Q: How does a small helical protein grip a surface where acidic loops run alongside greasy helical side chains? That is the problem posed by this site on a DUF7832 domain-containing protein from Neisseriaceae.

The target is: MYDNIRFHLDEEYPEGLPSENAATHIGMYWIWAAQTGLANPVWQTAPESAEDFANMLKGRTSGRRFLLKHMDGALTPDDFTEQGRQFTSYYYDDEEDGYGAFLEDYVRTLDTPSLGGFYHVPNTPETYKRLKPVFQAAFEQWKNNLESPVGEQP

The starting minibinder is: SPSRKELGKVYIRDLFYFFENAKPEDVKEFRETRFEFAKYKQEYKRLVKEGKYEEAEKVHEKAKKLYHRKIELIAKYRPEDAELLFQYARALGF

Here is the predicted structure of the unmutated complex.
């Protein structure tokens, strides 16, 4: 399991903040991954999710909304293609390594301290517009590194 | 004693705190340490696949030292959690 909204809803979660704010970062990664072709095709074909998935891909609804409605607030290896699992394990959360570059990119791109903290990021198209090129650049760099000899990493 | 799941919650919380509060030089070191760890972890997987288990063990020890350094950087900003953070590392095999 890469992430789950429940991991964030603990004693230190800000009092009075809506619980869905704990899933905003998960949803932002999910919609990017889906639009990039890294999501498991089952989301497009399963009758219960297909229309909502298509609407999300078109930007009509958020990745967070889809995640909460259809994915039980969780991001798992089975939600991805093989390439999606490889990149998500590298960028988002390796079960043996934990969080890494994704969290750094999220915090720095959005300047989350200026918003009041990590969980105060608004779930808006404007937020996604800022994050999308950063995720894409990380993905392209990762693909390029797979073609490079060991020891030539940036 | 805490479960791996409970230790993982401490790690995630303290990692968020680190990225929001750590000095730029510590964030840079964390990034470099994570990159180097990923390189040795990839090498480990390659060596195991090739049946080179003695060489793989040596590479794992290098990866373990890097993982511990990553934990030290996080713990610098949440020292009250240091024991729990290292318990998490051990639960992951580091």
């Amino acid at each position: 399991m890469y992430d789950n909204i429940r991991f964030h809803l603990d004693e230190e979660y800000p009092e009075g903040l809506p619980s869905e704010n704990a899933a905003t970062h998960i949803g932002m990664y999910w919609i990017w991954a889906a639009q990039t072709g890294l999501a498991n095709p089952v989301w497009q074909t399963a009758p219960e999710s297909a229309e909502d998935f298509a609407n999300m891909l078109k930007g009509r609804t958020s990745g967070r909304r889809f995640l909460l409605k259809h994915m039980d607030g969780a991001l798992t290896p089975d939600d991805f293609t093989e390439q999606g699992r490889q990149f998500t394990s590298y960028y988002y959360d390796d079960e043996e390594d934990g969080y890494g570059a994704f969290l750094e990119d999220y915090v720095r791109t959005l300047d989350t301290p200026s918003l009041g903290g990590f969980y105060h990021v608004p779930n808006t198209p404007e937020t996604y517009k800022r994050l999308k090129p950063v995720f894409q650049a990380a993905f392209e760099q990762w693909k390029n590194n797979l073609e490079s000899p060991v020891g030539e990493q940036p | 004693s805490p479960s791996r799941k409970e230790l993982g919650k401490v790690y995630i919380r303290d990692l968020f705190y680190f990225f929001e509060n750590a000095k730029p030089e510590d964030v840079k070191e964390f990034r470099e340490t994570r990159f180097e760890f990923a390189k040795y972890k990839q090498e480990y997987k390659r060596l195991v696949k090739e049946g080179k288990y003695e060489e793989a063990e040596k590479v794992h020890e290098k990866a373990k030292k890097l993982y511990h350094r990553k934990i030290e950087l996080i713990a610098k900003y949440r020292p009250e959690d240091a024991e729990l953070l290292f318990q998490y590392a051990r639960a992951l095999g580091f």

A: Each step compares one binder mutation with the parent, the best design so far. All structures, and all verdicts on binding, are computed rather than measured.

Q: Would you expect F19R to help this binder engage the target?

A: No, it should hinder engagement severely. Phe19, in the binder's first helix, rests against target Leu103, Glu104 and Val107. With arginine, no reliable bound arrangement emerges, probably because a charged group suits that largely hydrophobic patch poorly.

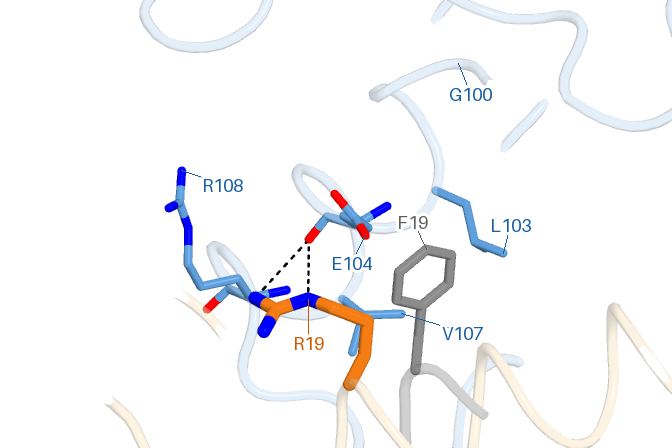
F19R by target Leu103, Glu104 and Val107, with the old side chain gray, the new orange and target residues blue. Only one of the repeated predictions is pictured each time, with dashes for its possible hydrogen bonds; only those that persist from model to model count as bonds in the text.

Q: Is K5E bad news for binding?

A: No, predicted binding rises, and this becomes the parent. Lys5 has no stable partner, whereas Glu5 meets target Phe7. The binder shifts, gaining a salt bridge to target Asp10 and losing others to Asp94 and Asp97, so the benefit may be indirect.

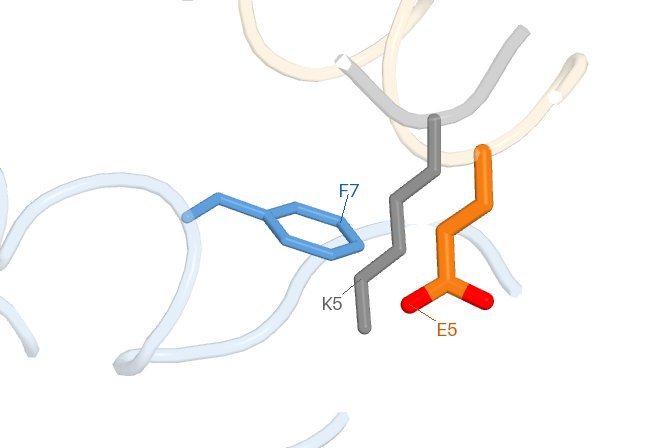
K5E beside target Phe7.

Q: Which direction does binding move with E20M?

A: Sharply downward, in the prediction. Binder Glu20 lies against target Val107, Pro113, Gly117 and Phe118, hydrogen bonding to Thr112 and the Phe118 backbone. Methionine cannot replace those bonds, which may be why the variant has no convincing placement.

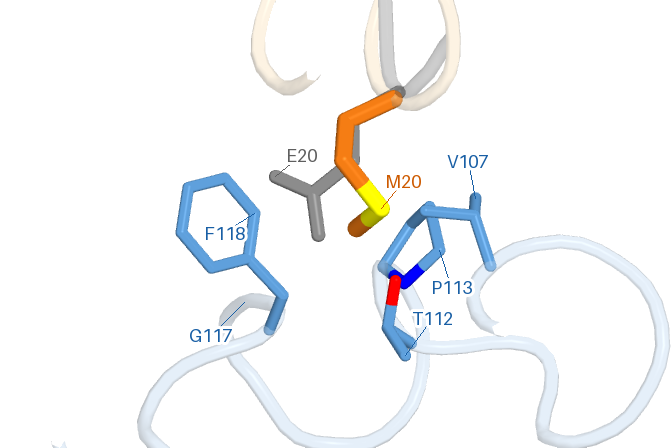
E20M laid onto the parent's pose, near target Thr112 and Phe118.

Q: Should F16I help engagement?

A: Yes, it should help greatly, and it is carried forward. Binder Phe16 touches target His8, His25, Leu103, Val107 and Phe118; isoleucine keeps just Leu103 and Phe118. The smaller hydrophobic group may let the helix seat better. Binder Glu5 also gains a salt bridge to target Arg6, although binder Lys9 approaches that same positive charge.

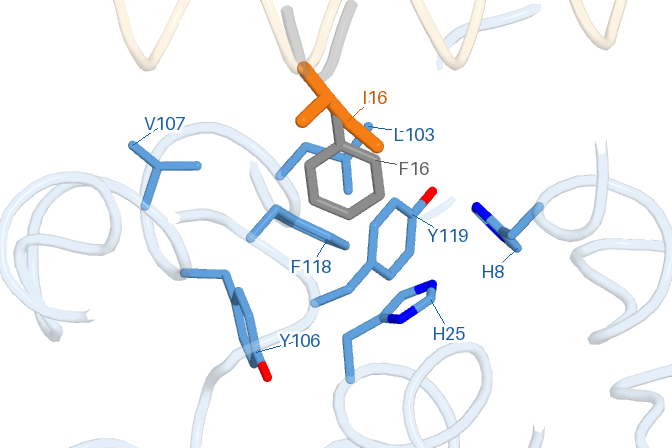
F16I among target His8, His25, Leu103 and Phe118.

Q: Does R34A spell trouble?

A: No, the prediction is neutral, so the parent stays. Arg34, in the binder's second helix, bonds to the backbone of target Tyr99 and Gly100 and pairs with Glu104. Alanine only grazes the loop, but binder Arg31 picks up target Tyr99 and Asp105, perhaps compensating.

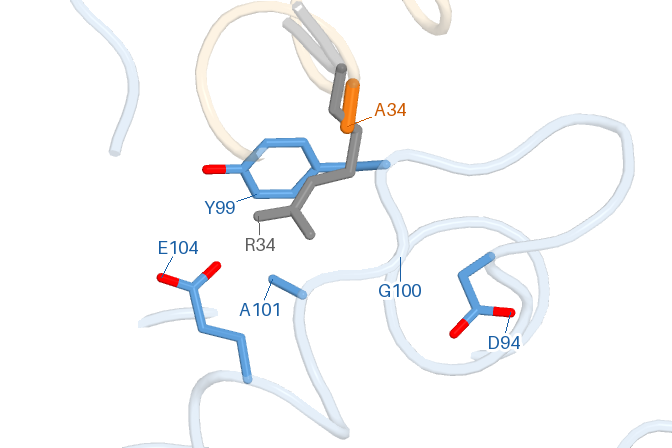
R34A near target Tyr99, Gly100 and Glu104.

Q: Where does K70L take binding?

A: Nowhere; predicted binding stays flat. Lys70, in the binder's third helix, only brushes target Asp94, and leucine finds no lasting contact, so little seems at stake.

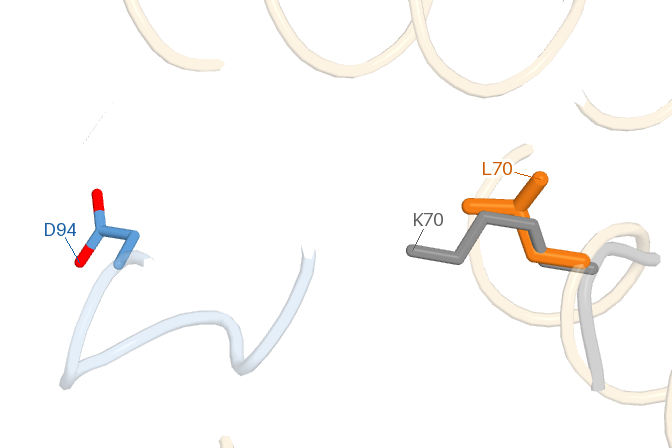
K70L near target Asp94.

Q: Would you expect L92R to help?

A: No, modelled engagement seems unaffected. Leu92, in the binder's fourth helix, skims target Glu95 and Glu96. Arginine adds hydrogen bonds to the backbone of Asp94 and Glu95, but these may merely replace bonds to water.

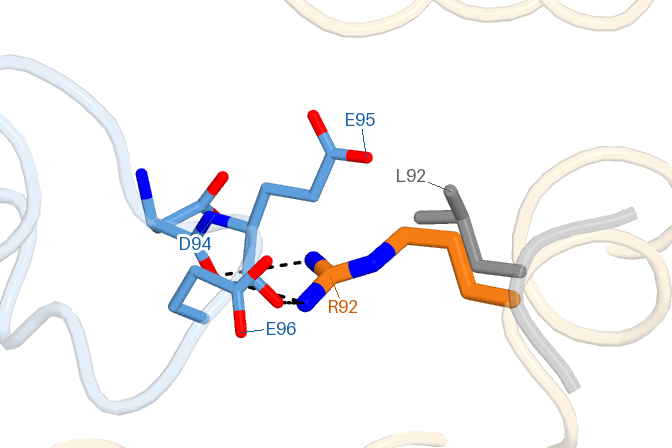
L92R beside target Asp94, Glu95 and Glu96.

Q: Is K45Y bad news?

A: No, it is predicted to be neutral. Binder Lys45 forms a salt bridge with target Asp97. Tyrosine hydrogen bonds to and leans on the same residue, apparently an even trade.

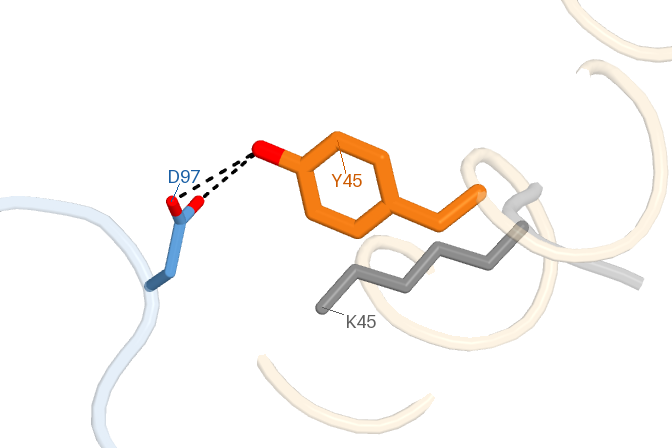
K45Y beside target Asp97.

Q: Which way does binding go with G8K?

A: Upward, as computed, making this the parent. Gly8 in the binder's first helix has no dependable contact. Lysine reaches target Asp93 and Glu95 with salt bridges and hydrogen bonds to the Met1 backbone, so its long, positive side chain plausibly complements this acidic loop. Binder Tyr11 and Ile12 also gain packing, while Phe19 loses target Leu103.

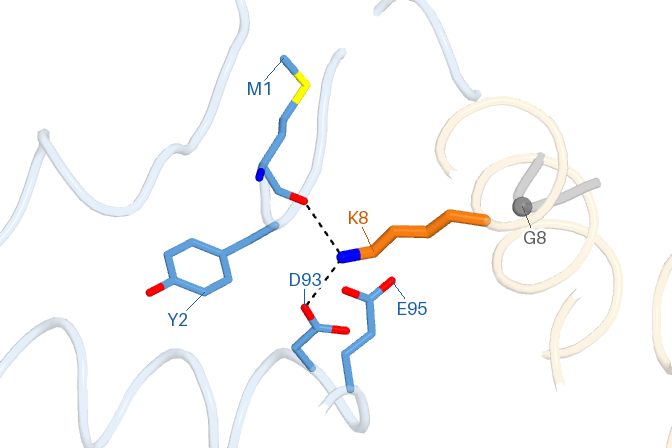
G8K with target Met1, Asp93 and Glu95.

Q: Is V27L likely to aid engagement?

A: No, little change is expected. Binder Val27 scarcely reaches target Glu104, and leucine makes no persistent contact, suggesting a peripheral position.

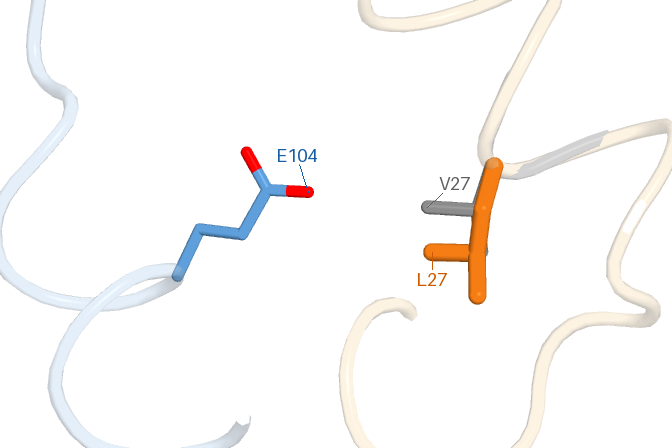
V27L near target Glu104.

Q: Does binding suffer with L92H?

A: No, predicted binding holds. Leucine and histidine both sit against target Glu95. Binder Arg4 loses its salt bridge to that glutamate, at no evident cost.

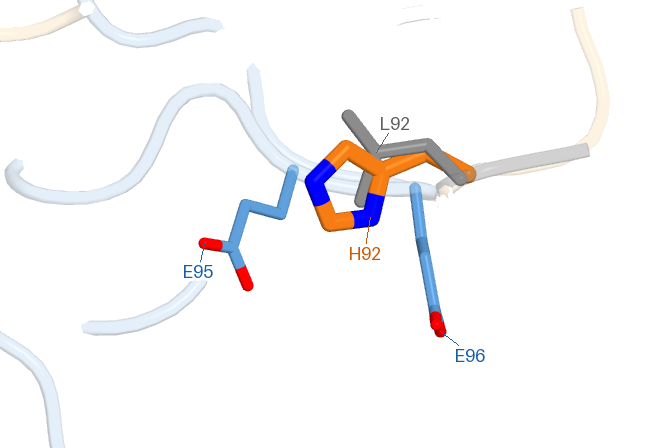
L92H beside target Glu95 and Glu96.

Q: Which direction does binding move with E5K?

A: It stays level in the prediction, and the parent keeps Glu5. Restoring lysine exchanges the salt bridge to target Arg6 for contact with Phe7. Glutamate's earlier advantage seems to depend on the surrounding sequence, which has since changed.

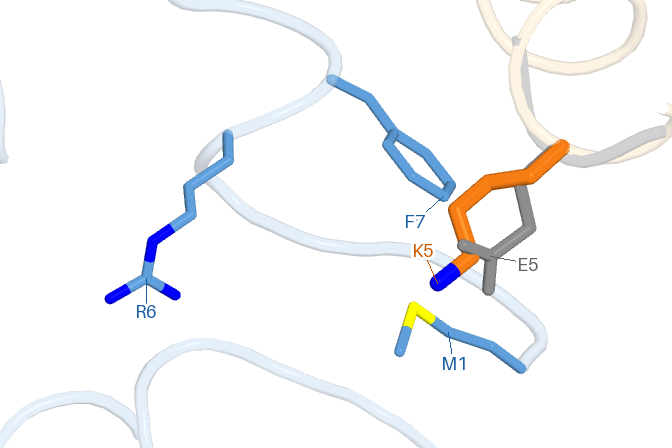
E5K near target Arg6 and Phe7.

Q: Would R4H help the binder engage?

A: No, engagement should be about the same. Binder Arg4's salt bridge to target Glu95 becomes a histidine hydrogen bond, which may be an adequate substitute.

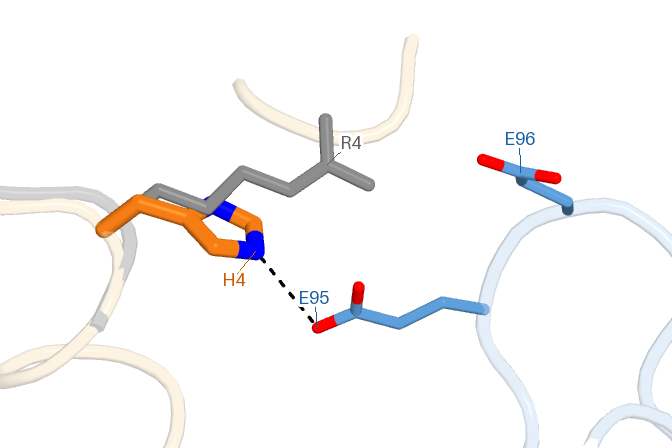
R4H beside target Glu95 and Glu96.

Q: Is R34Y bad for binding?

A: Yes, predicted binding suffers. Tyrosine lies against target Asp97 and Tyr99 but forfeits the salt bridge to Glu104, and binder Lys8, Lys9 and Arg31 lose some packing. Since alanine is tolerated in an earlier parent, the rigid ring is a likelier culprit than the missing charge.

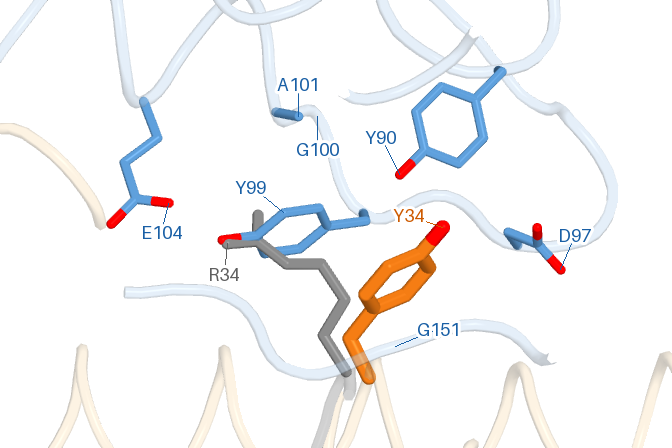
R34Y among target Asp97, Tyr99 and Glu104.

Q: Where does binding go with R13P?

A: Nowhere much, by the prediction. Binder Arg13's salt bridges to target Asp10 and Glu12 give way to faint contact with Phe7 and Asp10. Proline also tends to disrupt helices, so the contacts don't readily explain this tolerance.

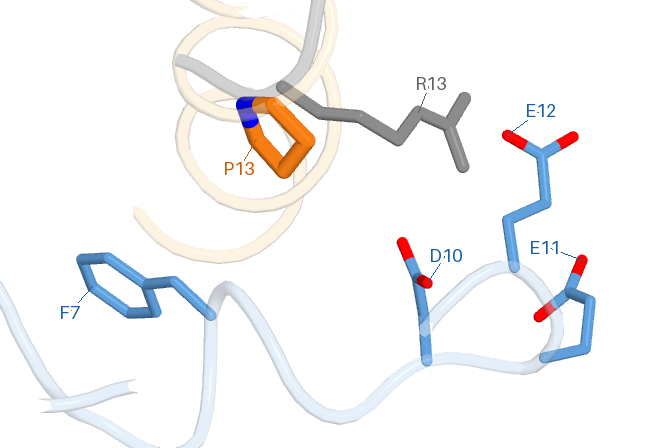
R13P near target Phe7, Asp10 and Glu12.

Q: Would you expect K9V to help?

A: No, computed engagement is about unchanged. Binder Lys9 touches target Phe7 and Asp10. Valine retains only Phe7, a reasonable partner for a hydrophobic group.

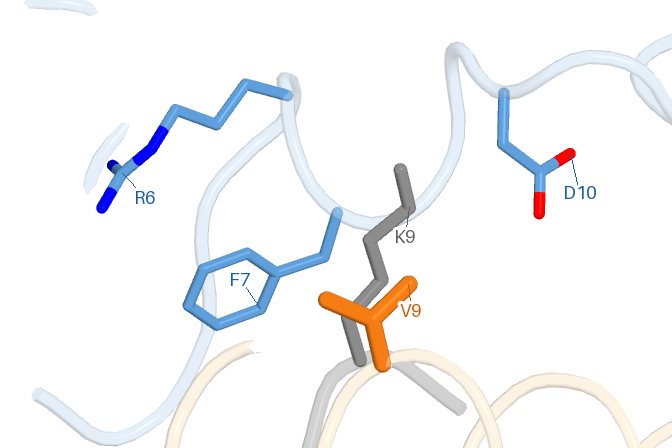
K9V beside target Phe7 and Asp10.

Q: Is V27K bad news?

A: No, the forecast is neutral. Valine is at the fringe of target Glu104, and lysine forms no stable pair with it despite the opposite charge.

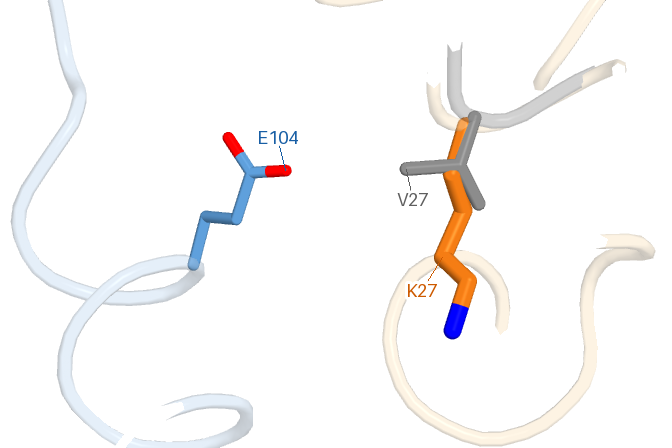
V27K near target Glu104.

Q: Which design ranks best overall?

A: The one carrying K5E, F16I and G8K. It is predicted to bind far better than the start, with a confidently modelled interface.

Its sequence is: SPSREELKKVYIRDLIYFFENAKPEDVKEFRETRFEFAKYKQEYKRLVKEGKYEEAEKVHEKAKKLYHRKIELIAKYRPEDAELLFQYARALGF

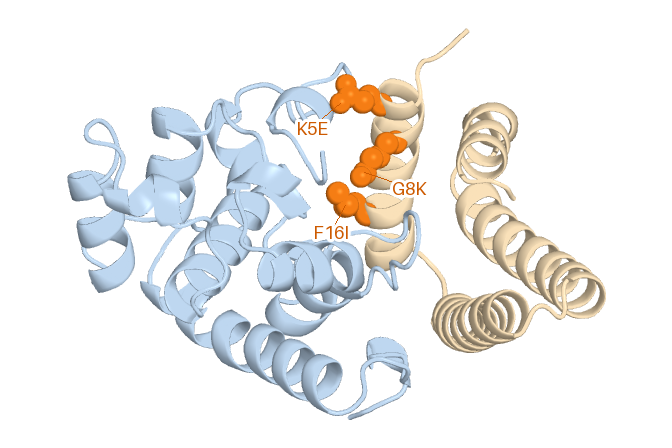
The final complex, target pale blue and binder pale orange, with side chains that differ from the start as orange spheres.

Q: So what does this target want from a binder?

A: The predictions favor a first helix that combines hydrophobic fit with well-placed charges. That means a compact hydrophobic residue, Ile16, against target Leu103 and Phe118; a nonpolar ring, Phe19, against target Glu104 and Val107; and a hydrogen bond acceptor, Glu20, for target Thr112 and the Phe118 backbone. Toward the helix's start, they favor positive Lys8 facing target Asp93 and Glu95, while the value of binder Glu5 depends on context.

Binder positions 4, 9, 13, 27, 45, 70 and 92 tolerate the mutations tried without improving, so an extra contact is no guarantee of gain. The predictions argue against arginine at 19, methionine at 20, and the bulky rings of phenylalanine at 16 and tyrosine at 34.